The binder covers a patch of an aminoglycoside phosphotransferase from a Flavobacteriales bacterium, where a strand, loops and helices present aromatic rings among charged side chains. All structures and binding outcomes here are computed predictions, not experimental measurements.

Target sequence: MNKPQTLRSLIDAWFRKQGFRQLRFKGPTERITTHHMDHTLVYKLHNRPDHDTFYKEATGGSLIVFEVSTQDGAVRYDGYCPLLLFGIWERKLSFKADAGKLAPYRKEGFEMEQQFLALLERHSSGQT

Starting binder, a 90-residue minibinder: PSPYEELKSLAEYYGRVLGKETKELMKDYSEETTRKYIDFITRNFKRVLNSKVEEELKDNPDWGLITEEIIEELGEIFKEIVKKEVFENN

In silico complex, binder last:
């Protein structure tokens, strides 16, 4: 008996275990605010059709976001760290980030994505 | 400067900055993992470009000339500059 969970429930459990929250959209966008040192960082996330959005506040007030869909019998996802988007959103509200000082935060998002991919690969190969 | 020239300037600037950062950050990683990281930051950079276009369109319809094909082109320019900094500038 090697099918304890559906793929979707496995994904939901994994995100919860990693400390992600699922974002509930009340409209086409939602705003998430974090704080880092003397900055208030505001992230605008878009509601993507047929996807669920998971997010986690990470080191330095950065945000790790995954947009995930399990439609069509496959997993589609897009993972990103909004601090890599620092030009546009931060310039319109406040921008004090130095790209070089944000390197550890980008790597954190990348490493989280690699762990998610490993989960998916274990599931597709029948491993748990 | 035109919308295209402004975005190209961003791609070149962030390509150099993030390329130098990536070289140091990933110096102890395999080339395979480093290339995956470069793909990761390239996807994220294209989101930045799309966000800038969306915001600029509110005040300037000339930004409507920036197509998805142009965003892909600029992502490739960024990526090539990052790769140059990581693999060719020792």
């Amino acid at each position: 008996m090697n099918k304890p969970q559906t793929l979707r429930s496995l994904i939901d459990a994994w995100f919860r275990k990693q400390g992600f929250r699922q974002l509930r959209f009340k409209g086409p966008t939602e705003r998430i605010t974090t704080h880092h040192m003397d900055h208030t960082l505001v992230y605008k996330l878009h509601n993507r059709p047929d996807h669920d959005t998971f997010y986690k506040e990470a080191t330095g007030g950065s945000l790790i976001v995954f947009e995930v869909s399990t439609q069509d019998g496959a997993v589609r996802y897009d993972g990103y760290c909004p601090l890599l988007l620092f030009g546009i959103w931060e310039r319109k509200l406040s921008f004090k980030a130095d790209a070089g000082k944000l390197a550890p935060y980008r790597k954190e998002g990348f490493e989280m994505e690699q762990q998610f991919l490993a989960l998916l690969e274990r599931h597709s190969s029948g491993q748990t | 400067p035109s919308p295209y020239e402004e975005l190209k300037s961003l791609a070149e600037y962030y390509g150099r900055v993030l390329g130098k950062e990536t070289k140091e950050l990933m110096k102890d990683y395999s080339e395979e993992t480093t290339r995956k990281y470069i793909d990761f930051i390239t996807r994220n950079f294209k989101r930045v470009l799309n966000s800038k276009v969306e915001e600029e369109l509110k005040d300037n319809p000339d930004w409507g000339l920036i197509t998805e094909e142009i965003i892909e082109e600029l992502g490739e320019i960024f990526k090539e500059i990052v790769k140059k900094e990581v693999f060719e500038n020792n």

Every edit is to the binder. Each candidate is made from, and compared with, the current lead, which at first is the starting binder.

What does p.Tyr29Phe/p.Arg47Ile/p.Lys52Arg do? Predicted binding is weaker. Without its hydroxyl, loop residue 29 still touches target Lys107 but loses the hydrogen bond. Ile47, in helix 2, stays against target Tyr80 but cannot keep arginine's salt bridges to target Glu67 and Asp78. Arg52 remains peripheral, and the binder repositions. The lost polar contacts are a plausible cost.

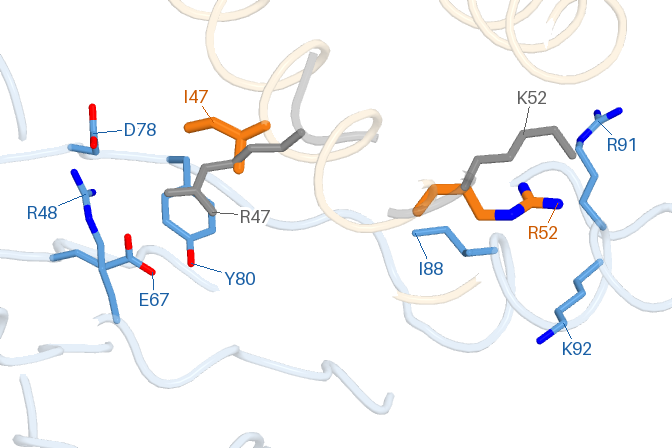
The site of p.Arg47Ile/p.Lys52Arg near target Glu67, Asp78, Tyr80 and Arg91, with old side chains gray, new ones orange and target residues blue. These views use one predicted model apiece and draw its polar contacts as dashes; the text counts only contacts that most of the models share.

How does p.Glu21Phe/p.Ile41Leu/p.Glu54Lys fare? The calculation disfavors it. Phe21, in helix 1, lies against target Gly100 and Ala103 but gives up the salt bridge to target Arg106. In helix 2, Leu41 meets that arginine more fully, while Lys54 loses the hydrogen bond to target His46. The binder shifts, and its new contacts apparently do not compensate.

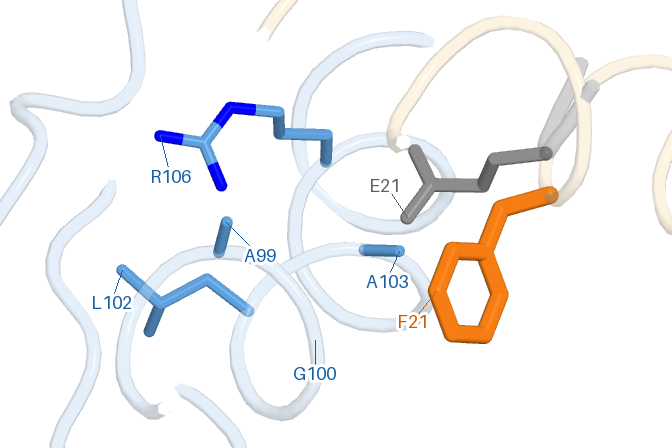
A close-up of p.Glu21Phe with target Gly100, Ala103 and Arg106.

What follows from p.Leu18Arg/p.Tyr37Ala/p.Arg47Leu? Predicted affinity is far lower, and no reliable bound arrangement emerges. In the lead, Tyr37 of helix 2 rests on target Phe110 and Leu18 of helix 1 grazes target Arg106. Removing that ring, placing a positive charge near the arginine and neutralizing position 47 could each contribute.

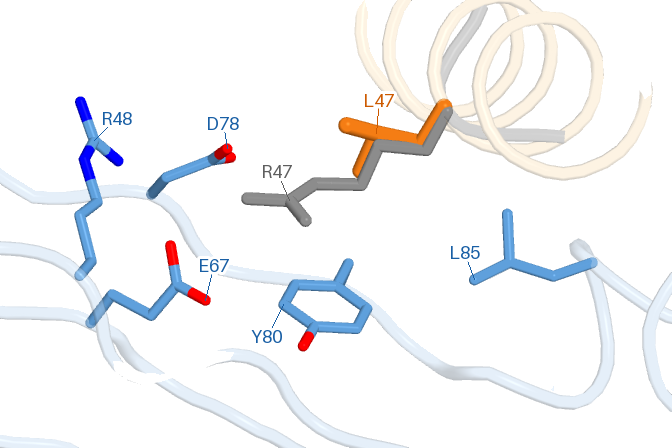
The edit p.Arg47Leu, overlaid on the lead's pose, near target Glu67, Asp78 and Tyr80.

And p.Val17Glu/p.Arg47Glu/p.Val48Phe? This candidate is predicted to bind much more weakly, with its placement uncertain. Glu47 would face the target's acidic Glu67 and Asp78, suggesting repulsion. The two valines only skim the target, at Ala99 for position 17 and Phe86 and Ile88 for position 48, so their part is unclear.

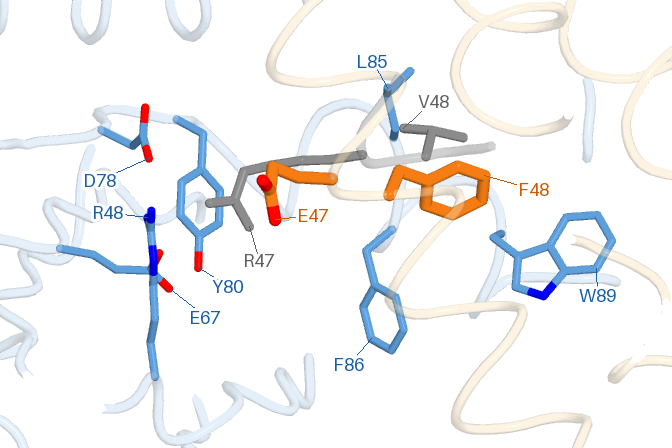
A view of p.Arg47Glu/p.Val48Phe with target Glu67, Asp78, Tyr80 and Phe86.

What happens with p.Glu21Gln/p.Tyr29Lys/p.Arg47Pro? It is strongly disfavored by the calculation, which cannot settle on a complex. Proline may distort helix 2, Lys29 would bring like charge toward target Lys107, and Gln21 cannot form a salt bridge with target Arg106.

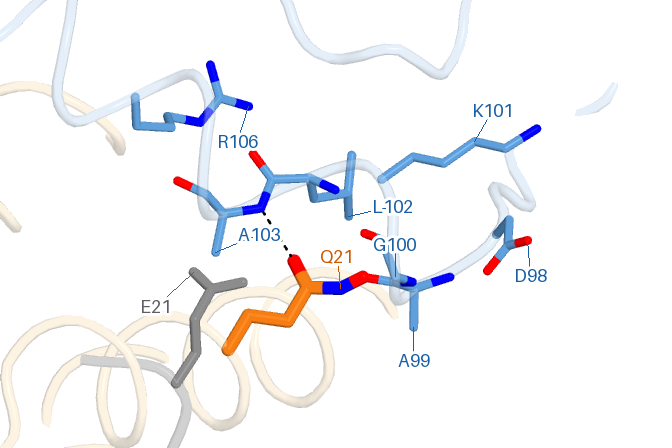
The edit p.Glu21Gln beside target Ala103 and Arg106.

What is the effect of p.Phe40Met/p.Val48Ile/p.Glu54Ser? Predicted affinity is lower. Phe40, in helix 2, spans target Tyr80, Gly109, Phe110 and Glu113, whereas methionine keeps only Phe110. Ile48 stays marginal, and Ser54 loses the hydrogen bond to target His46. A broad ring probably fills the site at position 40 better than a flexible chain.

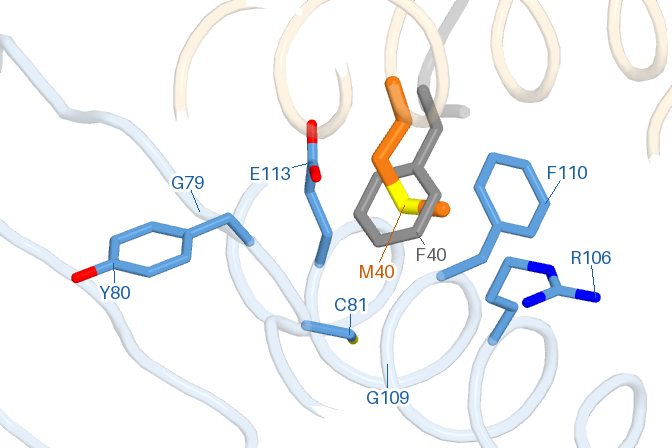
A close-up of p.Phe40Met among target Tyr80, Gly109, Phe110 and Glu113.

How does p.Glu21Arg compare? Predicted binding is stronger, and this becomes the current lead. The salt bridge to target Arg106 disappears, and Arg21 lies along target Gly100 and Ala103. As the binder shifts, its Tyr13 reaches target Lys96 and its Tyr14 reaches target Phe95 and Ala99. This reseating of helix 1 may help, although the disfavored Phe21 candidate gains similar contacts alongside its other edits.

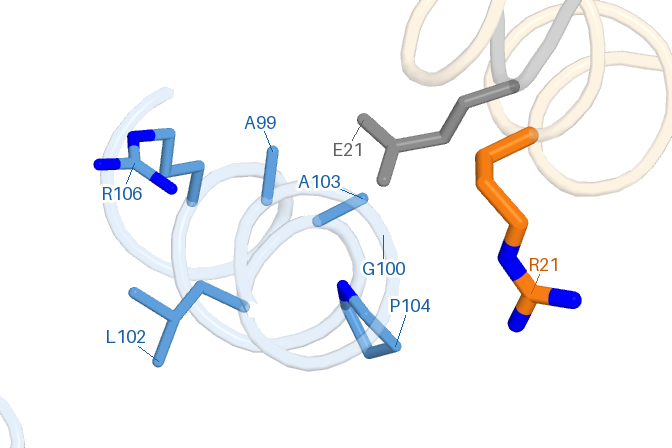
The edit p.Glu21Arg with target Gly100, Ala103 and Arg106.

What about p.Asn44His? The candidate is predicted to bind more weakly. In helix 2, Asn44 touches target Tyr80 and hydrogen-bonds to the backbone of target Cys81. Histidine keeps that bond and adds bonds to the target's Leu83 backbone and Arg106. However, binder Phe40 parts from target Tyr80, and helix 1 loses contacts with target Lys96 and Ala99. The local gain seems to cost fit elsewhere.

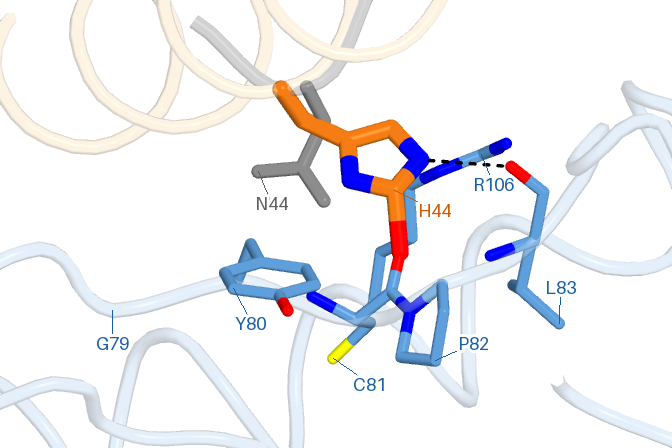
A view of p.Asn44His near target Tyr80, Cys81, Leu83 and Arg106.

Where does p.Tyr13Glu/p.Arg21Ile/p.Arg47Ala leave the design? Predicted binding is far weaker, without a trustworthy model of the complex. The edits remove Tyr13, which hydrogen-bonds to the backbone of target Lys96, shorten the side chain beside target Gly100 and Ala103, and strip away Arg47's charge and reach. Both helices may lose support.

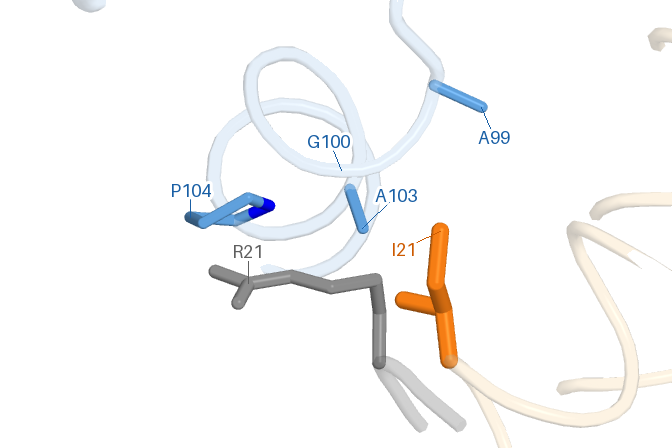
The edit p.Arg21Ile beside target Gly100 and Ala103.

What comes of p.Arg21Gln/p.Arg43Ser/p.Lys52Arg? Predicted affinity falls sharply. Gln21 retains only target Ala103. In helix 2, short, neutral Ser43 loses arginine's salt bridges to target Asp78 and Glu113 and its hydrogen bond to the backbone of target Gly79. Arg52 abandons the lysine's contacts with target Phe86 and Phe95. Leaving the acidic pair unmatched is one likely cause.

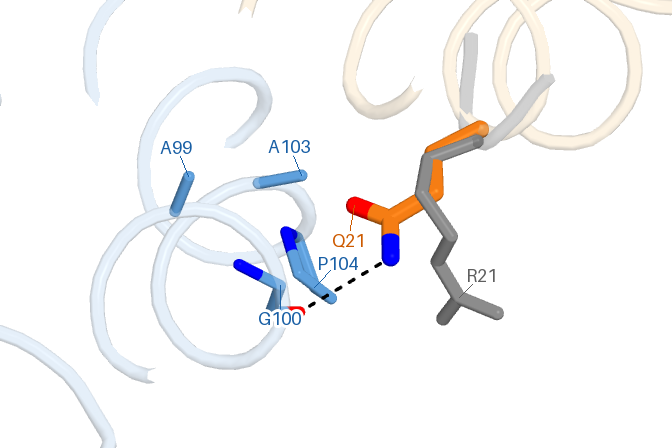
A close-up of p.Arg21Gln with target Gly100 and Ala103.

How does the calculation treat p.Leu18Phe/p.Tyr37Phe/p.Glu55Tyr? It disfavors the candidate. Phe37 still touches target Lys107 and Phe110 and adds Arg106, but lacks the hydroxyl that bonds to the backbone of target Ala103. Phe18 extends from target Ala99 to Leu102 and Ala103, while Tyr55 in helix 2 only brushes the surface. The added nonpolar contact may not repay the lost hydrogen bond.

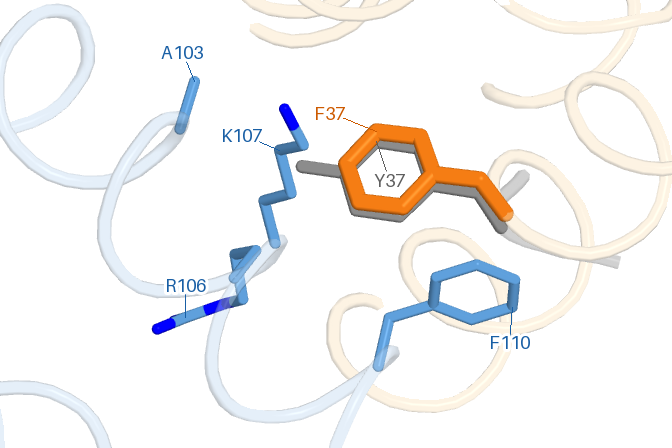
The edit p.Tyr37Phe among target Ala103, Arg106, Lys107 and Phe110.

What results from p.Leu10Asp/p.Phe40Glu/p.Val48Trp? Predicted binding is much weaker, and the binder's position cannot be assigned with confidence. In the lead, Leu10 of helix 1 and Val48 both meet target Phe95, a nonpolar site where charge or bulk could fit poorly. Glu40 would replace a well-embedded ring with an acid near target Glu113.

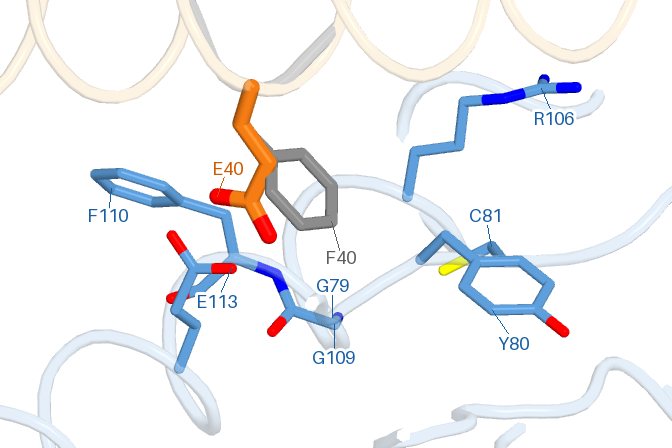
The edit p.Phe40Glu, overlaid on the lead's pose, near target Tyr80, Phe110 and Glu113.

What does p.Phe40Trp/p.Arg43Lys/p.Asn44His bring? The candidate is predicted to bind more tightly and takes over as the current lead. Trp40 covers much the same site as phenylalanine, reaches target Gly79 and adds a hydrogen bond to the backbone of target Arg106, which phenylalanine's ring cannot do. Lys43 keeps the links to target Asp78 and Gly79 but loses Glu113. His44 holds the backbone of target Cys81 and rests against Tyr80 and Arg106. Since histidine alone is disfavored, its value appears to depend on its neighbors, and no single edit can take the credit.

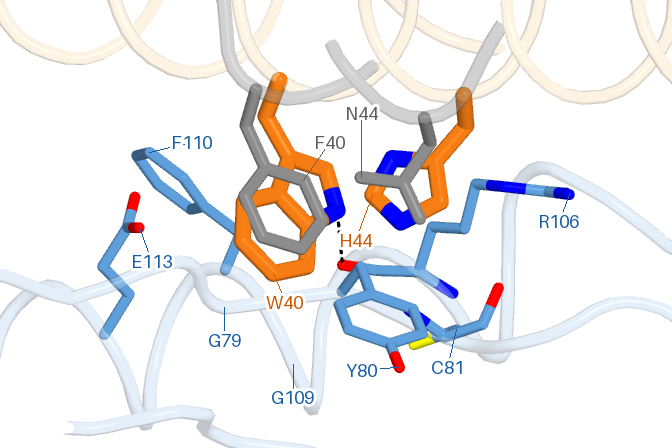
A view of p.Phe40Trp/p.Asn44His with target Tyr80, Cys81, Arg106 and Phe110.

How does p.Tyr14Glu/p.Phe45Lys/p.Arg47Thr perform? Predicted affinity is far lower, and no dependable complex is found. The lead's Tyr14 lies across target Phe95, Lys96 and Ala99, with hydrogen bonds to the backbone there. Arg47 by now only leans on target Tyr80, which threonine may not reach. Phe45 has no persistent target contact, so any effect of Lys45 might be on the binder's own fold.

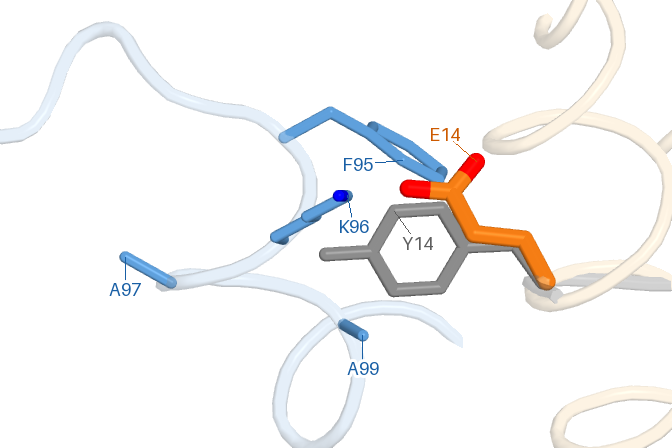
The edit p.Tyr14Glu, overlaid on the lead's pose, near target Phe95, Lys96 and Ala99.

What changes with p.Lys36Ala/p.Lys43Asn/p.Glu55Asn? The calculation strongly disfavors it and leaves the binding geometry unresolved. Alanine removes the long helix 2 side chain lying on target Phe110, and Asn43 cannot keep the salt bridge to target Asp78. Glu55 makes no lasting contact, so the other edits are likelier causes.

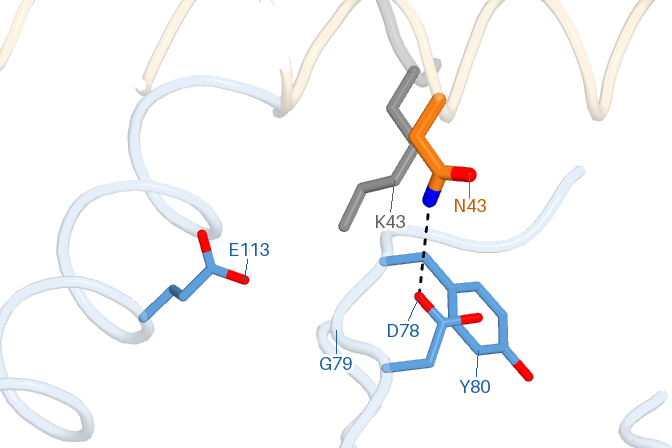
A close-up of p.Lys43Asn with target Asp78, Gly79 and Glu113.

And what of p.Tyr14Lys/p.Asp28Asn/p.Tyr29Asp? Predicted binding is stronger, making this the current lead. In the loop, Asp29 trades tyrosine's contact with target Lys107 and hydrogen bond to target Glu111 for a salt bridge with Lys107. Residue 28 stays clear of the target, and Lys14 keeps only the contact with target Phe95. The binder resettles: its Leu18 meets target Tyr105, its Tyr37 bonds to that residue's backbone, and its Trp40 switches its backbone partner from target Arg106 to Pro104. The charge pairing and the new fit may both contribute.

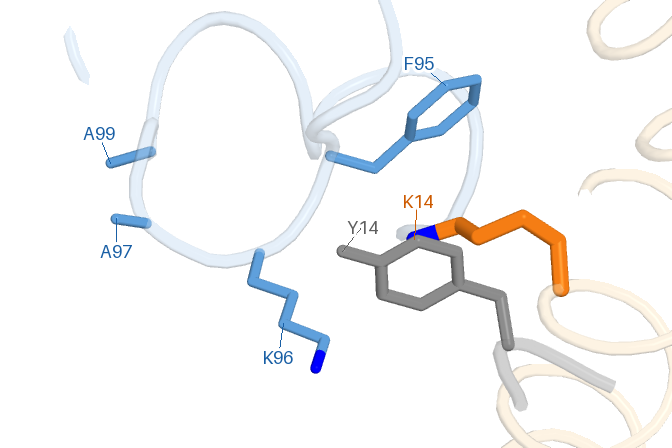
The edit p.Tyr14Lys beside target Phe95, Lys96 and Ala99.

This candidate is the best overall, with a confidently modelled interface and far higher predicted affinity than the starting binder. It carries p.Tyr14Lys/p.Glu21Arg/p.Asp28Asn/p.Tyr29Asp/p.Phe40Trp/p.Arg43Lys/p.Asn44His.

Final sequence: PSPYEELKSLAEYKGRVLGKRTKELMKNDSEETTRKYIDWITKHFKRVLNSKVEEELKDNPDWGLITEEIIEELGEIFKEIVKKEVFENN

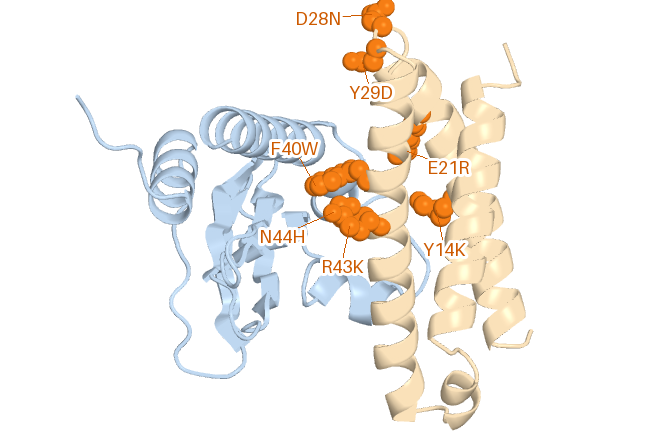
The whole final complex, with the target pale blue, the binder pale orange and side chains that differ from the start as orange spheres.

The predictions favor a binder anchored by helix 2. They call for a large aromatic at position 40 between target Tyr80 and Phe110, and a long positive side chain at 43 for target Asp78 and Glu113. Tyr37 supplies a ring against target Phe110 and a hydroxyl for the target backbone. Position 44 hydrogen-bonds to the backbone of target Cys81, with histidine favored only in company with Trp40 and Lys43. Around this core, binder Leu10 and Val48 cover target Phe95, binder Leu18 and Ile41 meet target Tyr105, and an acid at 29 complements target Lys107. Arginine at 21 is favored when introduced, though it makes no direct contact in the final model.

The calculations argue against replacing Arg47, which is changed only in disfavored candidates, although never alone. They also discourage losing the ring at 40, the hydroxyl at 37 or the charge at 43, and adding local contacts at the expense of the wider fit.